The binder covered a face of the DUF7253 domain-containing protein built largely from strands, where exposed aromatic and aliphatic side chains lay among charged ones.

Target: MARFYGIVGFGNTVEVRPGVMEDVIVEKPYYGDVLRPARSFEQGEKVISDVTASNRISVVADDYANENVFAIRFVEWKGVLWSVSNVEEQRPRLIFRLGEVYNGPRAPAPDSGDE

Starting antibody Fv: VH: QVQLQQSGPGLVKPSGTLSLTCAVSGASIEDSLYLSWVRQSPGRGLEWIGGILLLELIKYSPSLKSRVTMSVDQPKNQFSLHLTSVTAADTAVYYCAREDNPGNYWGQGTLVTVSS VL: DIQLTQSPSSLSVSVGDRVTITCRASQAIRFFLAWYQQKPGKAPKLLLYAASLLESGVPSRFSGSGSGTDFTLTISSLQPEDFATYYCQHDVLVSFFGGGTKVEIK

Here is the predicted structure of the unmutated complex.
């Protein structure tokens, strides 16, 4: 069973006023798996020291994710935002390669008073 | 079968250091998604002590962070907890835990008593 | 810091009863909430994650709901093996547990 259930952030730059551009972040939850780095020994490859390969996350994509692949900015898991350095399409999945911790904008948090 | 086996002394003197080790069998610690320590004192609920995410990020409970360290020994397939300057308030059952894909695994628990 | 407040702290119930336990977060935590069951002398056992998703092997009589700050664990028809203490947890890197709810025989 998949152990990933987390937020994917999609960012688009939009014109909010003439000549004024802002990043708009849309956040949506997805199911999937956190994939372990590939190890050459287990696959019969000779390279065994490549344990620094980045972790990957596979999500079951919906129409929105498939239509907005170019806009993916981060994947949130365990409350940490990870930048996405590469996206591979393996229908019905998208595979995200995690980069560094993401420190960019995200969608506004809900007002705690209205919760 | 993934199993977590805890070891370490069950009795620690006041002002000493509590040290526990969690040995992982049936899976590589390198593939762990989240490793953590949790304790439960008599008559109280569960208290998270600290966690290690993707073997990259380590965070500790705000109330304990001045006294706690966690570490991973990849060659031995183990992770450990150290809590310094202990008092009677640190008497508790200590659990290690591991989250995988798939699986949520817990050690058997170790009662640690802080007593002269 | 996130605080999780569980209610009630204890319940006296009979086999077959519908049991409802609540967990309230001091700030919005979206869906990052897990539920655990713990029996005396045993390690906690994960029941639900992401507020409502059932862990493998957990009976379907257990269900969860909620998002934001208010979360509920429901046992639709209590079985003898369900007498235990239940904990909610903010299931992120820096984690917190609720105070627990003891479900005991009436």
């Amino acid at each position: 069973m998949a152990r990933f259930y987390g937020i994917v952030g999609f960012g688009n730059t939009v014109e909010v006023r003439p000549g004024v551009m802002e990043d708009v972040i849309v956040e949506k939850p997805y199911y999937g798996d956190v994939l372990r780095p590939a190890r050459s020994f287990e696959q019969g490859e000779k390279v065994i020291s490549d344990v620094t390969a980045s972790n990957r996350i596979s999500v079951v994509a919906d129409d929105y994710a498939n239509e907005n692949v170019f806009a993916i900015r981060f994947v949130e898991w365990k409350g940490v935002l990870w930048s996405v350095s590469n996206v591979e399409e393996q229908r019905p999945r998208l595979i995200f390669r995690l980069g560094e911790v993401y420190n960019g904008p995200r969608a506004p948090a809900p007002d705690s008073g209205d919760e | 079968q993934v199993q977590l086996q805890q070891s370490g002394p069950g009795l620690v003197k006041p002002s000493g250091t509590l040290s526990l080790t969690c040995a992982v069998s049936g899976a590589s610690i390198e593939d762990s998604l989240y490793l953590s320590w949790v304790r439960q004192s008599p008559g109280r609920g569960l208290e998270w002590i600290g966690g290690i995410l993707l073997l990259e990020l380590i965070k500790y409970s705000p109330s304990l962070k001045s006294r706690v360290t966690m570490s991973v020994d990849q060659p031995k397939n183990q992770f450990s907890l150290h809590l310094t300057s202990v008092t009677a308030a640190d008497t508790a059952v200590y659990y290690c835990a591991r989250e995988d894909n798939p699986g949520n695994y817990w050690g058997q628990g170790t009662l640690v008593t802080v007593s002269s | 810091d996130i605080q999780l407040t569980q209610s009630p702290s204890s319940l006296s119930v009979s086999v077959g009863d519908r049991v409802t336990i609540t967990c309230r977060a001091s700030q919005a935590i979206r869906f990052f909430l897990a539920w655990y069951q713990q029996k005396p002398g045993k390690a906690p056992k994960l029941l639900l994650y992401a507020a409502s998703l059932l862990e493998s092997g957990v009976p379907s009589r257990f269900s969860g709901s909620g998002s934001g700050t208010d979360f509920t664990l429901t046992i639709s028809s209590l079985q003898p093996e369900d007498f235990a203490t239940y904990y909610c947890q903010h299931d992120v890197l820096v984690s917190f547990f609720g105070g627990g709810t003891k479900v005991e025989i009436k």

Numbering is sequential along each chain, and residues without a heavy-chain or light-chain label are the target's. All structures and binding outcomes here were predicted by a model that scored the interface, and none was measured.

At the start, heavy-chain leucines lay over Val34, Trp77, Val80 and Trp82, while light-chain Phe31 covered Tyr5, Gly6 and Ile7. Acidic residues from both antibody chains paired with Arg3 and Lys78.

## Heavy-chain L53F

Heavy-chain L53F was predicted to impair binding. In CDR-H2, the leucine had touched Trp77, Lys78, Val80 and Trp82. Phenylalanine kept only Trp77 and Lys78, and the binder shifted, suggesting that a rigid ring fitted this spot less well.

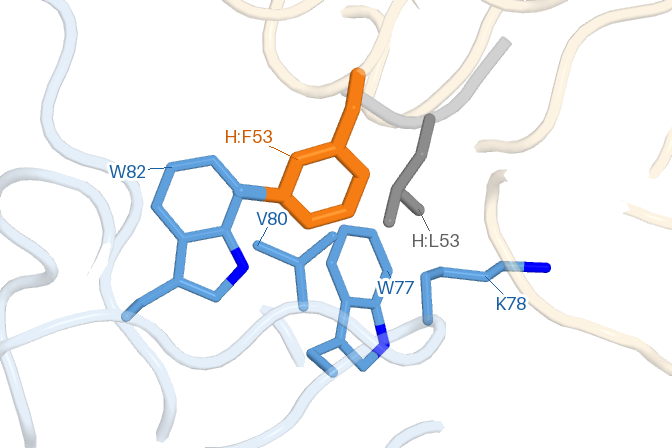
Heavy-chain L53F is shown beside Trp77, Lys78, Val80 and Trp82, with the old side chain gray, the new one orange and target residues blue. Only one of the repeated predictions is pictured each time, with dashes for its possible hydrogen bonds; the text goes by what most predictions agree on, which may be fewer bonds.

## Light-chain R30V

Light-chain R30V was expected to hurt. The CDR-L1 arginine had formed a salt bridge with Glu76, while short, neutral valine made no lasting contact. Losing that pairing apparently outweighed any relief from repulsion by nearby Arg106.

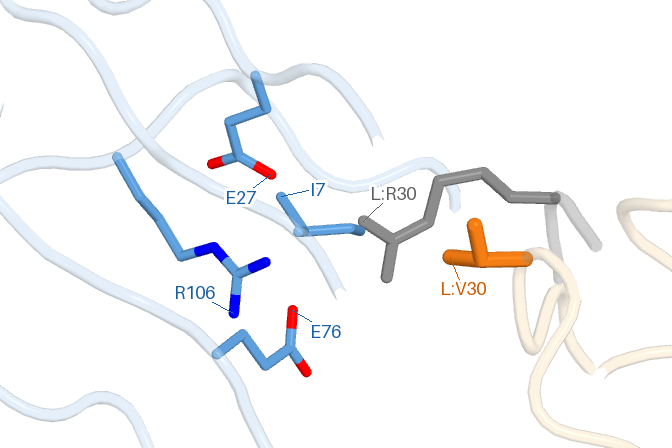
Light-chain R30V is shown with Ile7, Glu27, Glu76 and Arg106.

## Heavy-chain E99Q + light-chain L53M

Heavy-chain E99Q + light-chain L53M was expected to reduce affinity sharply, and the mutant could not be placed reliably. The CDR-H3 glutamate had bridged Arg3 and Lys78, and the CDR-L2 leucine had rested on Tyr5 and Tyr31. Lost charge pairing was a plausible cause, though neither change was tested alone.

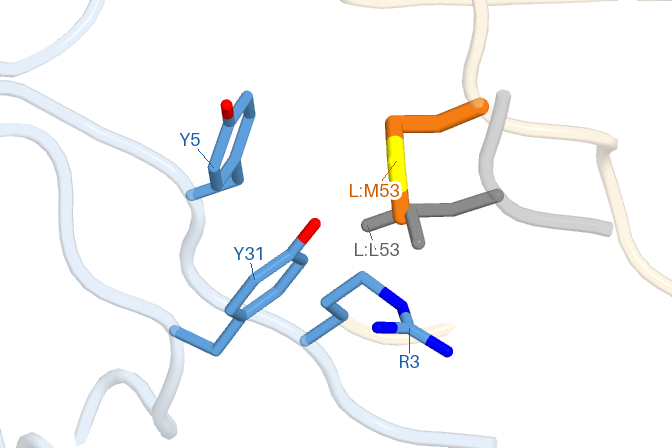
Light-chain L53M is shown with Arg3, Tyr5 and Tyr31.

## Light-chain L53R

Light-chain L53R was predicted to improve binding and became the best design so far. Arginine kept the leucine's contact with Tyr31 but gave up Tyr5. Salt bridges from heavy-chain Glu99 to Arg3 and light-chain Asp91 to Lys78 also disappeared. Arginine can lie favorably against aromatic rings, but the contacts did not explain the gain.

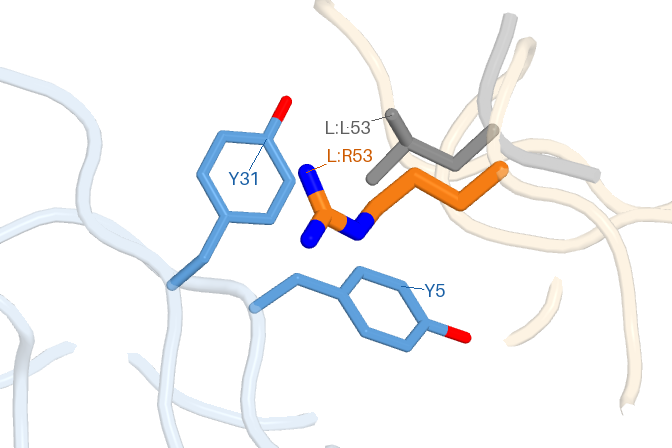
Light-chain L53R is shown with Tyr5 and Tyr31.

## Heavy-chain L54F + light-chain F32Y

Heavy-chain L54F + light-chain F32Y was expected to enhance affinity, and both changes were carried forward. In CDR-H2, the phenylalanine retained Asn55, Trp77 and Trp82 and reached Val34 and Leu98 as well. In CDR-L1, the old ring had lain on Tyr5, Gly6 and Ile7, whereas tyrosine packed against Gly6 and Glu76 and hydrogen-bonded to Glu76 and the Ile7 backbone.

Light-chain Arg30 also switched from Glu76 to Glu27. Fuller hydrophobic coverage and the new hydrogen bonds could each have contributed.

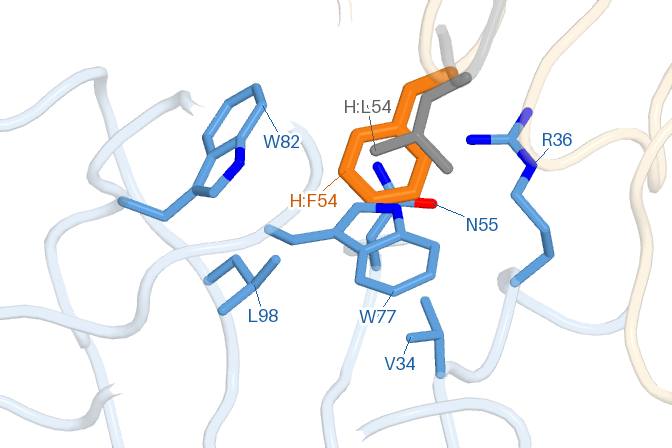
Heavy-chain L54F is shown with Val34, Arg36, Asn55, Trp77, Trp82 and Leu98.

## Heavy-chain N101H

Heavy-chain N101H was inferior to the best design so far by the score. Histidine preserved this CDR-H3 residue's hydrogen bond to the Val34 backbone and added contact with Asp33. However, heavy-chain Phe54 lost Val34 and light-chain Leu93 stopped packing on Lys78, so the larger side chain may have unsettled the fit elsewhere.

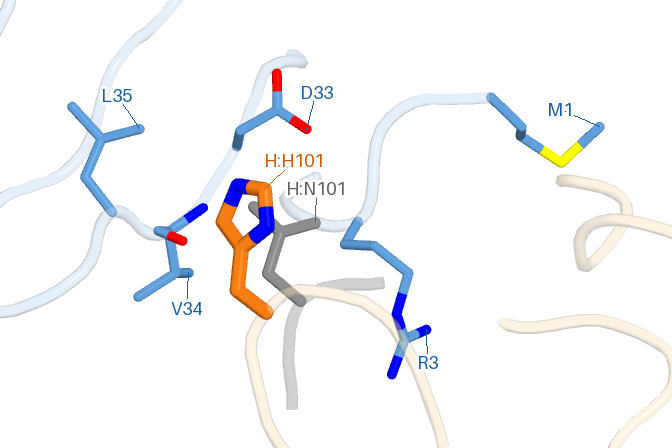
Heavy-chain N101H is shown with Met1, Arg3, Asp33, Val34 and Leu35.

## Heavy-chain L53W + L55F

Heavy-chain L53W + L55F was predicted to impair binding severely. Tryptophan added Trp77 to the leucine's Lys78 contact, while position 55 went from grazing Arg36 to grazing Lys46. The binder moved, and heavy-chain Phe54 lost Trp82 and Leu98. As with heavy-chain L53F, bulk at position 53 may have displaced the loop, though the second change could share the blame.

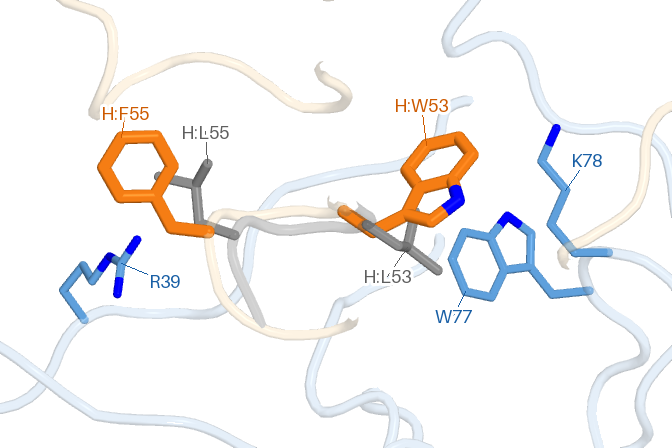
Heavy-chain L53W + L55F is shown with Arg39, Trp77 and Lys78, the old binder laid onto the new pose.

## Heavy-chain S32E + L33F

Heavy-chain S32E + L33F, both in CDR-H1, was expected to hurt. The serine had only brushed Arg36, and glutamate found no stable partner despite its complementary charge. Phenylalanine kept Val34 but lost the leucine's contact with Arg36. Either change could have been responsible.

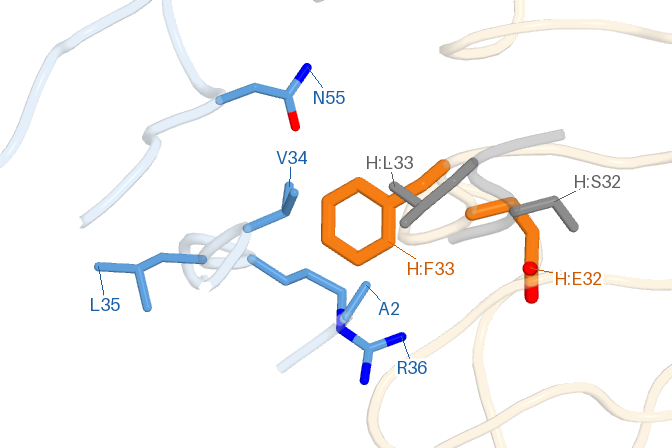
Heavy-chain S32E + L33F is shown with Ala2, Val34, Leu35, Arg36 and Asn55.

## Heavy-chain N104E

Heavy-chain N104E left predicted binding about the same and was not kept. The CDR-H3 asparagine had scarcely reached Arg3, and glutamate made no steady contact, suggesting that an acid here was poorly placed to pair with it.

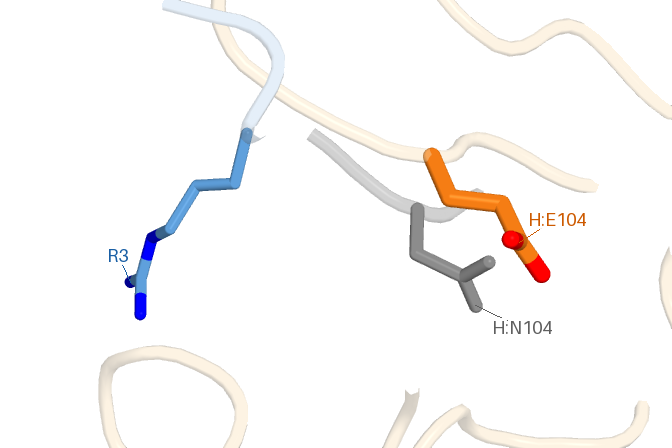
Heavy-chain N104E is shown with Arg3.

## Heavy-chain L33W

Heavy-chain L33W was expected to reduce affinity. Tryptophan kept Val34 and exchanged Arg36 for Arg3 and Trp77, but heavy-chain Asn101 lost its hydrogen bond to the Val34 backbone. Both aromatics tried here gave up Arg36, so leucine probably suited the space better.

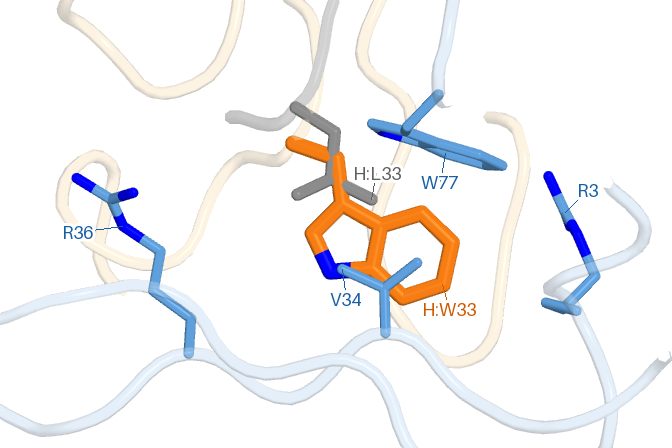
Heavy-chain L33W is shown with Arg3, Val34, Arg36 and Trp77.

## Heavy-chain S32D + F54M

By the score, heavy-chain S32D + F54M was inferior. Aspartate, like serine, merely skimmed Arg36. Methionine held Asn55 and Trp77 but surrendered Val34, Trp82 and Leu98, and heavy-chain Glu30 lost a salt bridge to Arg39. A flexible side chain likely covered the hydrophobic patch less well than a ring, although its effect was not isolated.

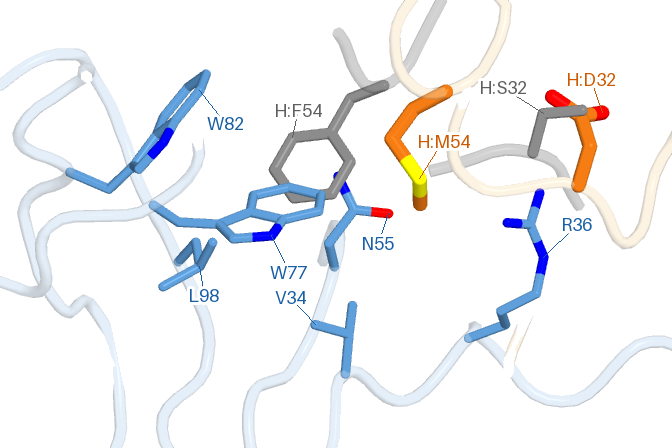
Heavy-chain S32D + F54M is shown with Val34, Arg36, Asn55, Trp77, Trp82 and Leu98.

## Heavy-chain P102Q

Heavy-chain P102Q was essentially neutral by the score, so proline stayed. This CDR-H3 position lost its backbone hydrogen bond to Arg3, while light-chain Arg30 gained one to the Ala107 backbone and light-chain Arg53 left Tyr31. These shifts may have balanced out.

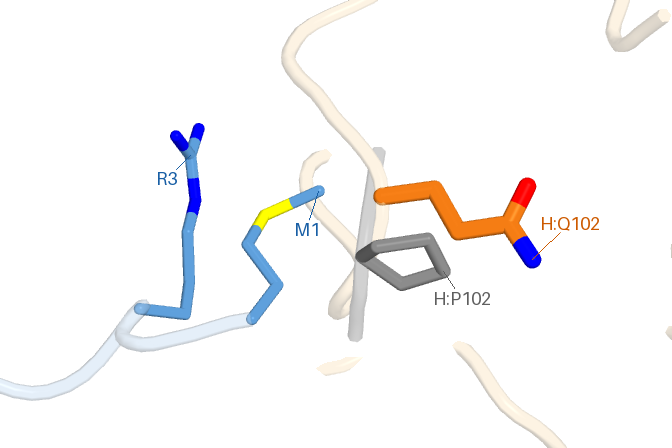
Heavy-chain P102Q is shown with Met1 and Arg3.

## Light-chain V92S + V94P

Light-chain V92S + V94P was expected to help, and this CDR-L3 mutant became the best design so far. Serine only grazed Lys78 and Gly79, where valine had packed, and position 94 had no persistent contact before or after.

The gains lay elsewhere: heavy-chain Leu53 met Trp77, light-chain Tyr32 packed against Ile7, and light-chain Arg30 hydrogen-bonded to the Ala107 backbone. A smaller residue and a backbone-restricting proline may have let the binder settle differently, but neither could be credited alone.

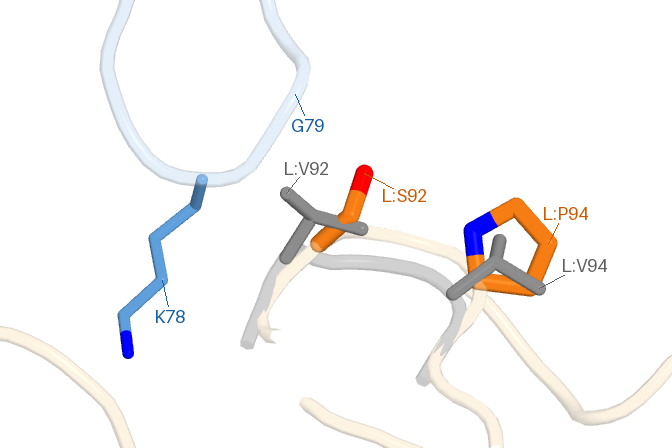
Light-chain V92S + V94P is shown with Lys78 and Gly79.

## Heavy-chain E56I + K59F

Heavy-chain E56I + K59F was predicted to weaken binding. In CDR-H2, isoleucine reached Val51 and Ala53 where glutamate had just brushed Asn55, and phenylalanine met Val80 where lysine had made no firm contact. Meanwhile, heavy-chain Glu30 and Leu33 lost their hold on Arg36. The added hydrophobic contacts apparently did not repay such losses.

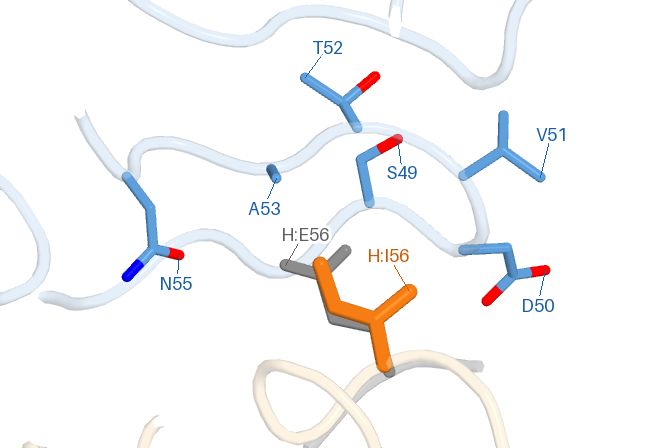
Heavy-chain E56I is shown with Ser49, Asp50, Val51, Thr52, Ala53 and Asn55.

## Heavy-chain P102D + light-chain Y32H

Heavy-chain P102D + light-chain Y32H was expected to lower affinity. Aspartate formed a salt bridge with Arg36, where proline had only skimmed Arg3. Histidine retained a hydrogen bond to Glu76 but lost the tyrosine's packing and its bond to the Ile7 backbone. Light-chain salt bridges to Arg3 and Lys78 also broke. The smaller ring was a plausible culprit, though it was not tested separately.

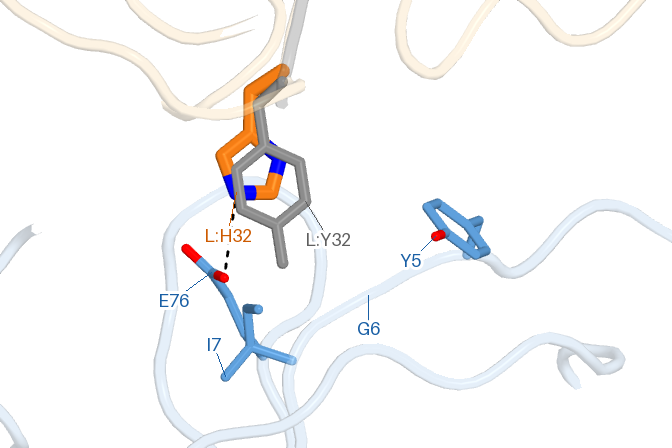
Light-chain Y32H is shown with Tyr5, Gly6, Ile7 and Glu76.

## Heavy-chain L53K + light-chain Y32R

Heavy-chain L53K + light-chain Y32R was far inferior by the score and gave no dependable pose. The leucine had packed against Trp77, Lys78 and Trp82, and the tyrosine had engaged Gly6, Ile7 and Glu76. Trading both for positive charges near Lys78 could have cost packing and added repulsion.

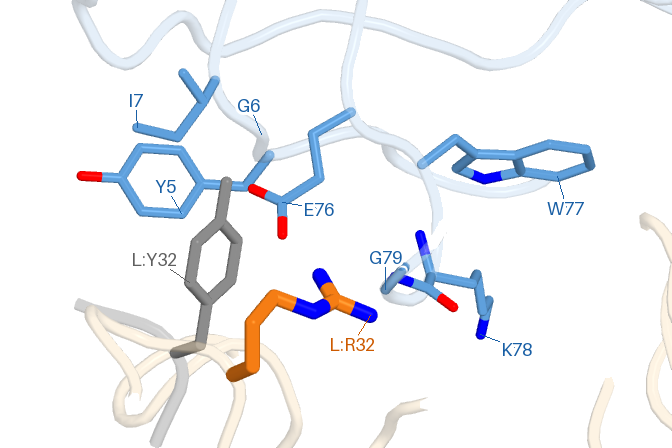
Light-chain Y32R is shown with Tyr5, Gly6, Ile7, Glu76, Trp77, Lys78 and Gly79.

## What the predictions favored

The best design overall combined heavy-chain L54F with light-chain F32Y + L53R + V92S + V94P. It was far superior to the start by the score, and its interface was modelled with confidence.

Final design: VH: QVQLQQSGPGLVKPSGTLSLTCAVSGASIEDSLYLSWVRQSPGRGLEWIGGILFLELIKYSPSLKSRVTMSVDQPKNQFSLHLTSVTAADTAVYYCAREDNPGNYWGQGTLVTVSS VL: DIQLTQSPSSLSVSVGDRVTITCRASQAIRFYLAWYQQKPGKAPKLLLYAASRLESGVPSRFSGSGSGTDFTLTISSLQPEDFATYYCQHDSLPSFFGGGTKVEIK

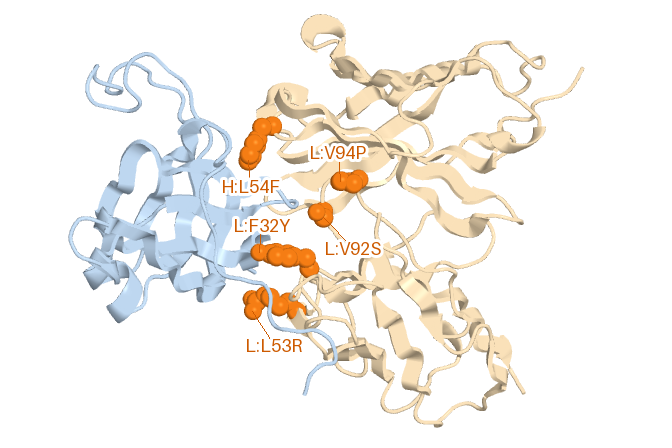
The whole final complex is shown with the target pale blue, the binder pale orange and side chains that differ from the start as orange spheres.

The predictions favored hydrophobic coverage of Val34, Trp77, Trp82 and Leu98, with phenylalanine at heavy-chain 54 and leucines at heavy-chain 33 and 53. Along Tyr5 to Ile7 they favored the rings of light-chain Phe31 and Tyr32, the latter also hydrogen-bonding to Glu76 and the Ile7 backbone. Heavy-chain Asn101 supplied a compact partner for the Val34 backbone.

Among charged residues, the preferred design set heavy-chain Glu99 and light-chain Asp91 against Lys78, light-chain Glu55 against Arg3, light-chain Arg30 against Glu27, and light-chain Arg53 over Tyr5 and Tyr31. Light-chain Ser92 and Pro94 were favored as a pair.

The predictions argued against aromatics at heavy-chain 33 and 53, histidine at heavy-chain 101 and valine at light-chain 30. Less directly, they discouraged replacing heavy-chain Glu99, heavy-chain Phe54 or light-chain Tyr32. Extra acids or hydrophobic groups at the margins brought no predicted gain, and new contacts often came at the expense of existing ones.